Designing a minibinder against a NADAR family protein from Clostridium porci

Target sequence: MRRLLTAKEFEEYLQDQQEKASIAAFRDEFDFLSNFYPVKIRYNGVTFHNAEAAFQAQKDPARSKEFAILAPAEAKRLGRRVNLRNNWEDIKVVEMIGILQAKFQQNPEFLKKLLDTGDKVLIEGNTWHDNYWGSCHCAKCKNQGQNMLGRSLMQLREAFRKEIEGYAGN

Starting binder sequence: EEFEKYKNMTRKEQIELVKKLLKEYGEKKGLKFDEDKANEKLDEQDPHILARIFIMVVALLAPLA

All structures and binding effects described here were computed rather than measured.

1. The first mutant carried Met56→Ala, in helix 4 of the binder, where methionine lay against the target's Leu111, Leu115, Phe160 and Ile164. Predicted affinity was lower than for the starting design, which remained the current lead. Alanine reached only Ile164, probably leaving much of this hydrophobic patch uncovered.

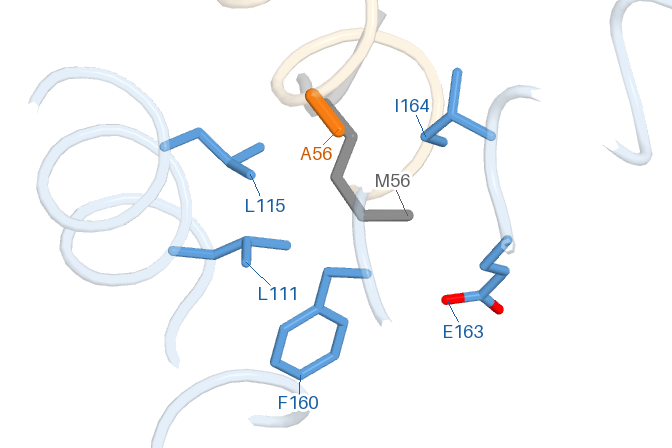
Met56→Ala, with the old side chain in gray, the new one in orange, and target residues including Leu111, Leu115, Phe160 and Ile164 in blue. In every panel, a dashed line is a polar contact in that particular model; the text counts only contacts that most of the models share.

2. Ile53→Leu altered a helix 4 residue that rested on the target's Tyr167. This mutant came out behind in the prediction. Leucine still touched Tyr167, so the contacts alone did not explain the loss; its different branching may have fitted the ring less well.

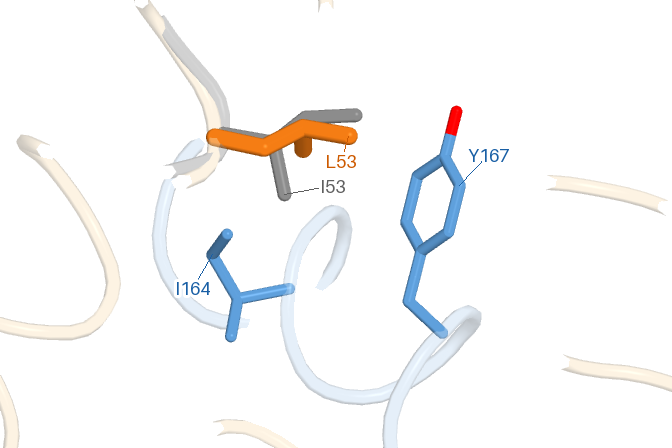
Ile53→Leu beside target Ile164 and Tyr167.

3. Lys32→Asn changed a binder loop residue whose backbone was hydrogen-bonded to that of target Asn170. The mutation was predicted to be neutral and was not kept. Asparagine preserved that bond and added one to the Asn170 backbone, with no evident benefit, perhaps because such bonds must compete with water.

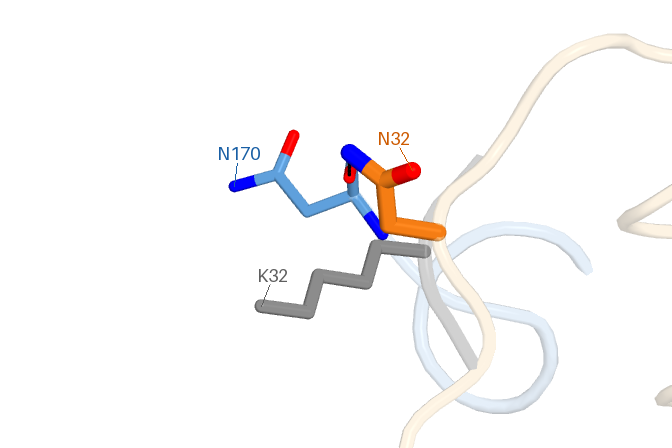
Lys32→Asn with target Asn170.

4. In the same loop, Leu31→Phe replaced a side chain nestled against the target's Glu165, Ala168, Gly169 and Asn170. It was predicted to be severely damaging. The mutant could not be placed reliably on the target, so its contacts were unknown. A rigid ring may have been too bulky beside the target's C-terminal end.

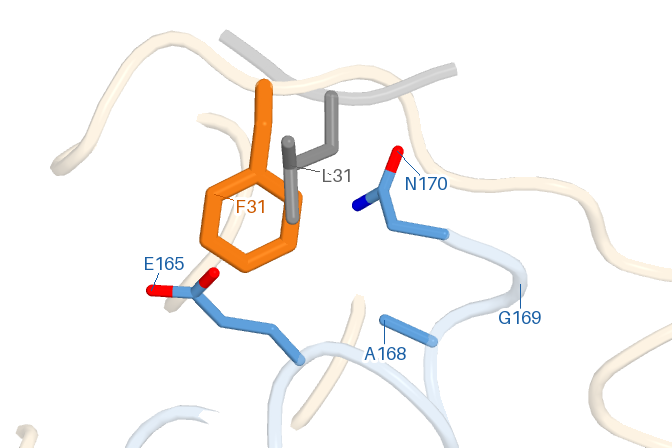
Leu31→Phe among target Glu165, Ala168, Gly169 and Asn170.

5. Leu22→Trp lay in binder helix 2, where leucine contacted target Tyr167 and Ala168. The change was expected to reduce affinity greatly. No dependable model of the complex emerged, but the large indole plausibly crowded the end of the target helix.

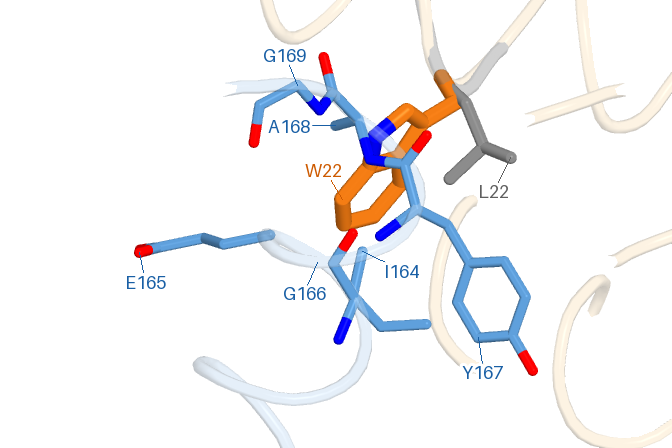
Leu22→Trp laid onto the earlier design's pose, near target residues Ile164 through Gly169.

6. Pro63→Asn changed a residue near the end of binder helix 4 that had no consistent contact with the target. It was predicted to be beneficial, and this mutant became the current lead. Asparagine hydrogen-bonded to the backbone of target Leu115, and binder Ile53 gained contact with target Ile164. The amide can donate a hydrogen bond, as proline cannot, which likely helped; removing proline may also have steadied the helix.

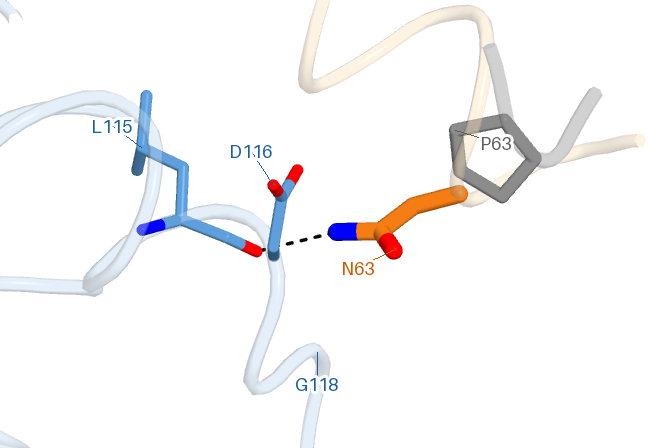
Pro63→Asn with target Leu115, Asp116 and Gly118.

7. With Asn63 in place, Leu60→His replaced a helix 4 residue that touched target Leu115, Arg161 and Ile164. Predicted affinity was far lower than for the current lead. The binding arrangement became uncertain; a polar imidazole was presumably a poor partner for the nonpolar side chains of Leu115 and Ile164.

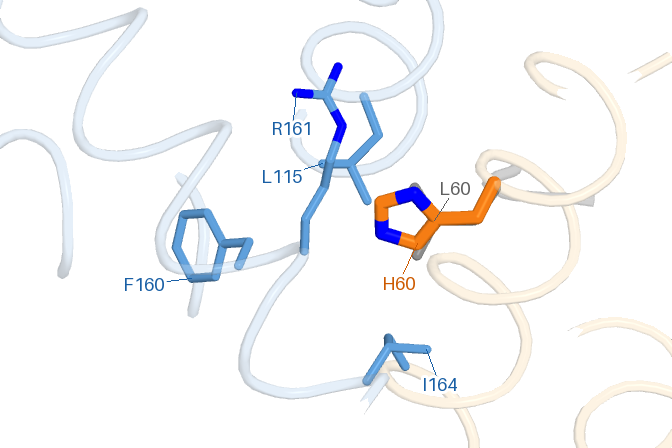
Leu60→His facing target Leu115, Phe160, Arg161 and Ile164.

8. Arg52→Phe, earlier in helix 4, exchanged an arginine that lay along target Gln105 and Leu111. The mutant came out far behind in the prediction and had no trustworthy bound structure. This partly polar site may have suited arginine's flexible stem and charged tip better than a stiff hydrophobic ring.

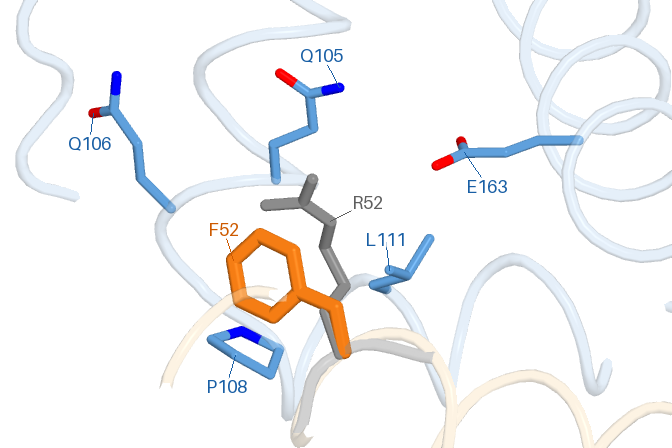
Arg52→Phe laid onto the earlier design's pose, near target Gln105, Pro108, Leu111 and Glu163.

9. Met56→Ala was next made in the Asn63 background, where methionine still covered target Leu111, Leu115, Phe160 and Ile164. It was expected to reduce affinity. Alanine again retained only Ile164, and although binder Ala59 picked up target Lys112, that apparently did not offset the lost hydrophobic packing.

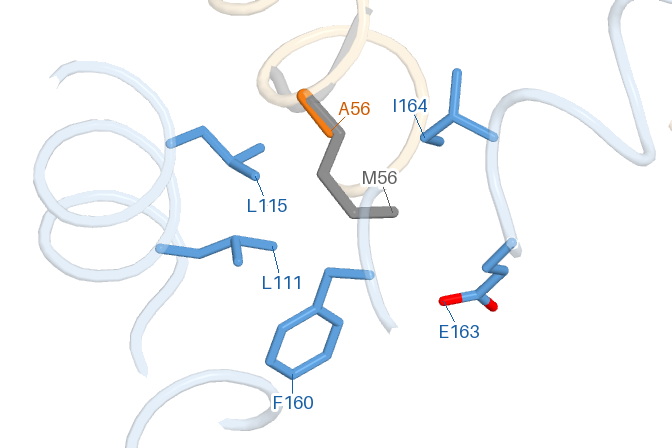
Met56→Ala with target Leu111, Leu115, Phe160 and Ile164.

10. Leu31→His exchanged the binder's loop leucine that sat against target Glu165, Ala168, Gly169 and Asn170. The mutation was predicted to be strongly deleterious, and no reliable binding mode was found. Since histidine and phenylalanine differ in polarity yet fared alike, their flat rings may have been the shared problem.

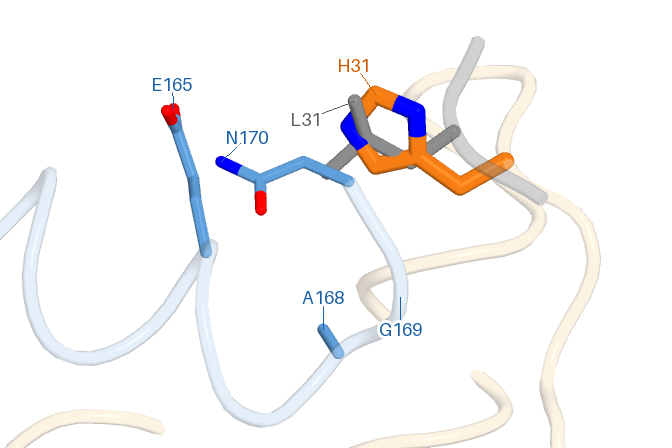
Leu31→His beside target Glu165, Ala168, Gly169 and Asn170.

11. Arg52→Tyr put a phenol where the binder's arginine met target Gln105 and Leu111. Predicted affinity was much lower, and the mutant's position on the target was unresolved. A hydroxyl on the ring seemingly could not stand in for arginine's charge or flexibility.

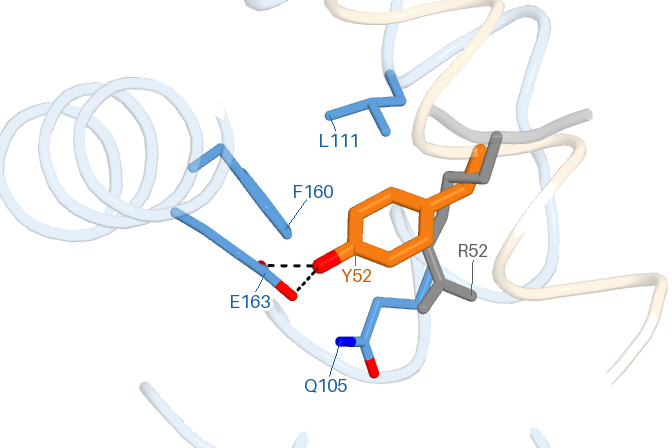
Arg52→Tyr with target Gln105, Leu111, Phe160 and Glu163.

12. Ala59→Thr altered a helix 4 residue that, in the current lead, touched target Leu115. It was predicted to be advantageous, and the mutant, carrying Ala59→Thr + Pro63→Asn, became the current lead. Threonine contacted target Lys112 as well as Leu115. Binder Asn63 gained a hydrogen bond to target Asp116, while binder Ile53 lost contact with target Ile164. The slightly larger side chain probably filled spare room and may have helped position Asn63.

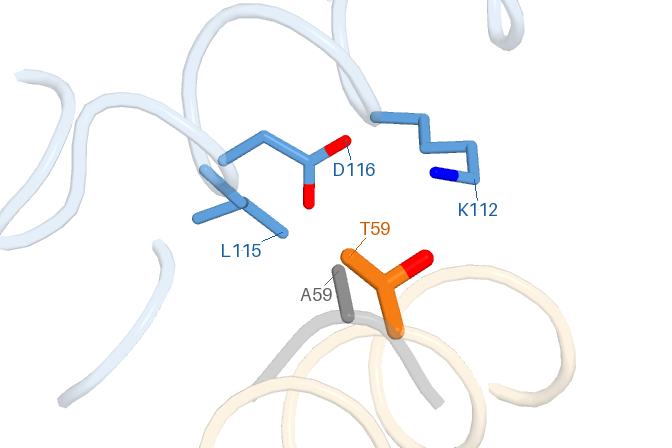
Ala59→Thr next to target Lys112, Leu115 and Asp116.

13. Arg52→Ile placed a branched aliphatic residue where the binder's arginine leaned on target Gln105 and Leu111. The change was predicted to be highly damaging, leaving no credible placement of the binder. Ring bulk therefore could not explain every loss here; all the replacements lacked arginine's positive charge and flexible reach, either of which might have mattered.

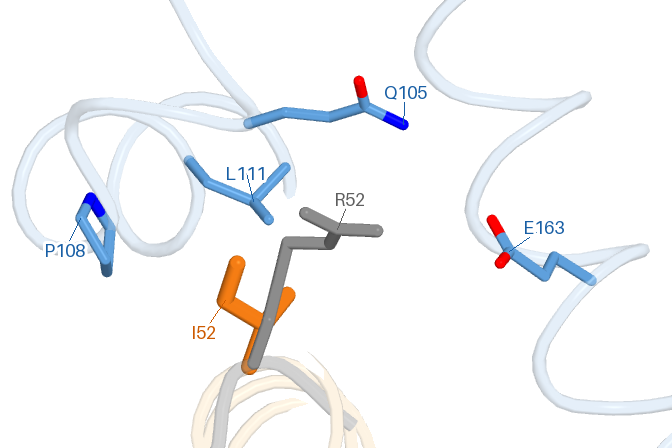
Arg52→Ile near target Gln105, Pro108, Leu111 and Glu163.

14. Met56→Ala was now combined with Thr59 and Asn63, at the methionine spanning target Leu111, Leu115, Phe160 and Ile164. In the prediction it came out far behind the current lead. Alanine kept only Ile164. Binder Arg52 formed a salt bridge with target Glu163 and binder Ile53 regained Ile164, but these gains seemed a poor substitute for covering the patch.

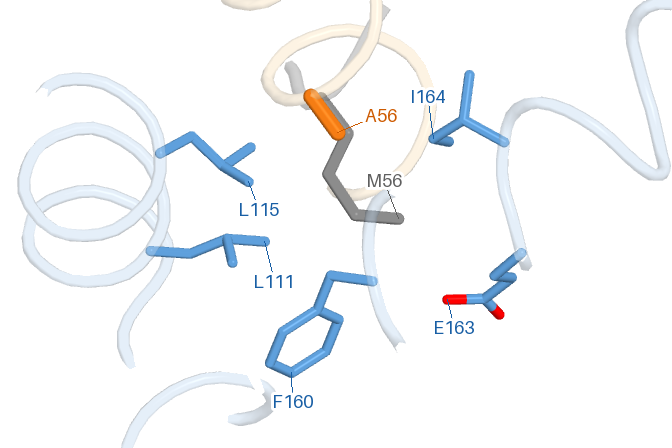
Met56→Ala amid target Leu111, Leu115, Phe160, Glu163 and Ile164.

15. Leu22→Phe changed the helix 2 leucine that abutted target Tyr167 and Ala168. It was expected to reduce affinity sharply, and the complex could not be modelled with confidence. Together with the tryptophan result, this suggested a space that accommodated leucine but not a larger aromatic side chain.

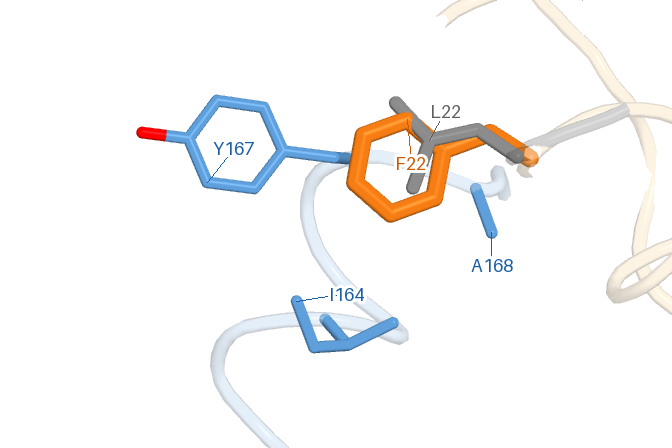
Leu22→Phe laid onto the earlier design's pose, with target Ile164, Tyr167 and Ala168.

16. Lys32→Asn was made with Thr59 and Asn63 present, at the loop residue whose backbone bonded to that of target Asn170. This time it was predicted to be deleterious. Asparagine only grazed target Ala168, Gly169 and Asn170, and the backbone bond was gone, which likely explained the loss. The contacts did not reveal why the same mutation had been tolerated in the starting design.

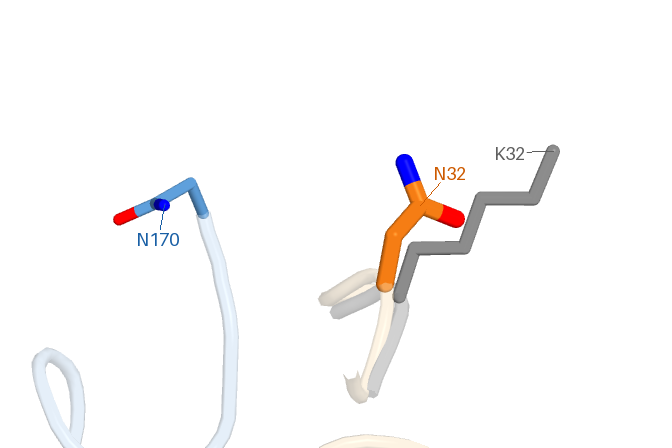
Lys32→Asn beside target Asn170.

17. Ile53→Leu, also in the Thr59 and Asn63 background, replaced the isoleucine resting on target Tyr167. Predicted affinity was far lower. Leucine kept that contact, binder Leu22 reached target Ile164, and binder Arg52 made a salt bridge with target Glu163. These contacts offered no explanation, though a poorer fit of leucine's shape remained possible.

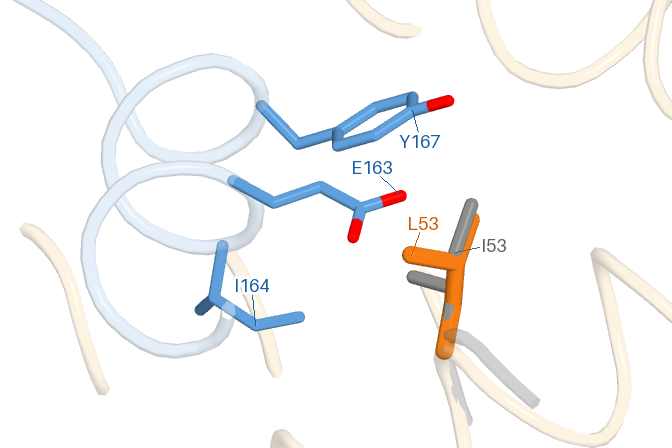
Ile53→Leu with target Glu163, Ile164 and Tyr167.

18. Met56→Leu substituted another hydrophobic residue for the methionine lying across target Leu111, Leu115, Phe160 and Ile164. It was predicted to be very damaging. Leucine touched the same residues, binder Arg52 formed a salt bridge with target Glu163, and binder Ile53 met target Ile164, but binder Asn63 lost its bond to target Asp116. The branched side chain may have shifted helix 4 from the position that flexible methionine allowed.

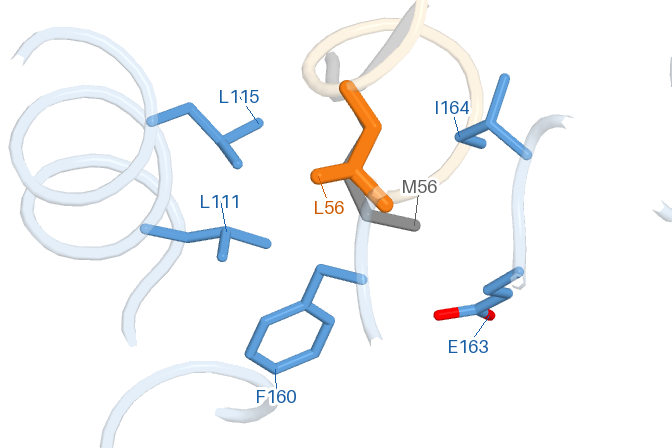
Met56→Leu against target Leu111, Leu115, Phe160, Glu163 and Ile164.

The best design overall was mutant 12, with Ala59→Thr + Pro63→Asn. It came out far ahead of the starting design in the prediction, and its interface was modelled with confidence.

Final binder sequence: EEFEKYKNMTRKEQIELVKKLLKEYGEKKGLKFDEDKANEKLDEQDPHILARIFIMVVTLLANLA

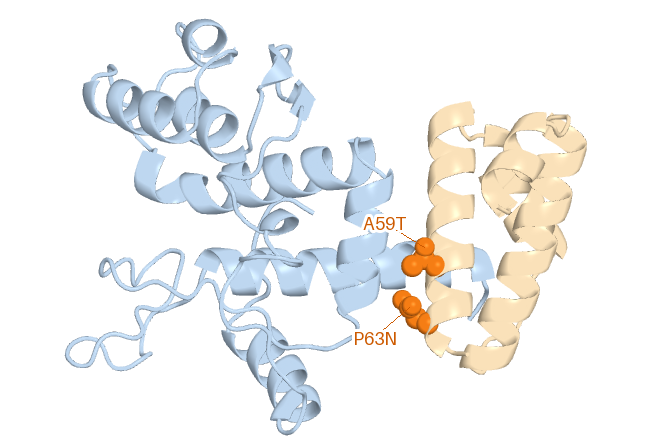
The whole final complex, with the target in pale blue, the binder in pale orange, and the changed side chains, Thr59 and Asn63, as orange spheres.

The predictions favored a binder whose helix 4 covered the target's hydrophobic patch of Leu111, Leu115, Phe160 and Ile164. On the binder, this called for a long, unbranched methionine at position 56 and a nonpolar leucine at 60. Nearby, isoleucine was preferred at 53 against target Tyr167, and arginine at 52 against target Gln105 and Leu111. The predicted gains came toward the end of that helix, from a small threonine at 59 and a hydrogen-bonding asparagine at 63, facing target Lys112, Leu115 and Asp116.

Around the target's C-terminal end, the predictions favored leucines at binder positions 22 and 31 and an intact backbone bond from binder Lys32. The binder's Tyr25, Phe33, Lys41, Leu42, Gln45, Ile55 and Val57 also made contact, but their preferences went untested.

The changes to avoid, by these predictions, were aromatic rings at binder positions 22, 31 and 52, isoleucine at 52, histidine at 60, asparagine at 32 and alanine at 56. Even the conservative swap to leucine was disfavored at 53 and 56, suggesting that this surface needed the matching side-chain shape as well as hydrophobicity.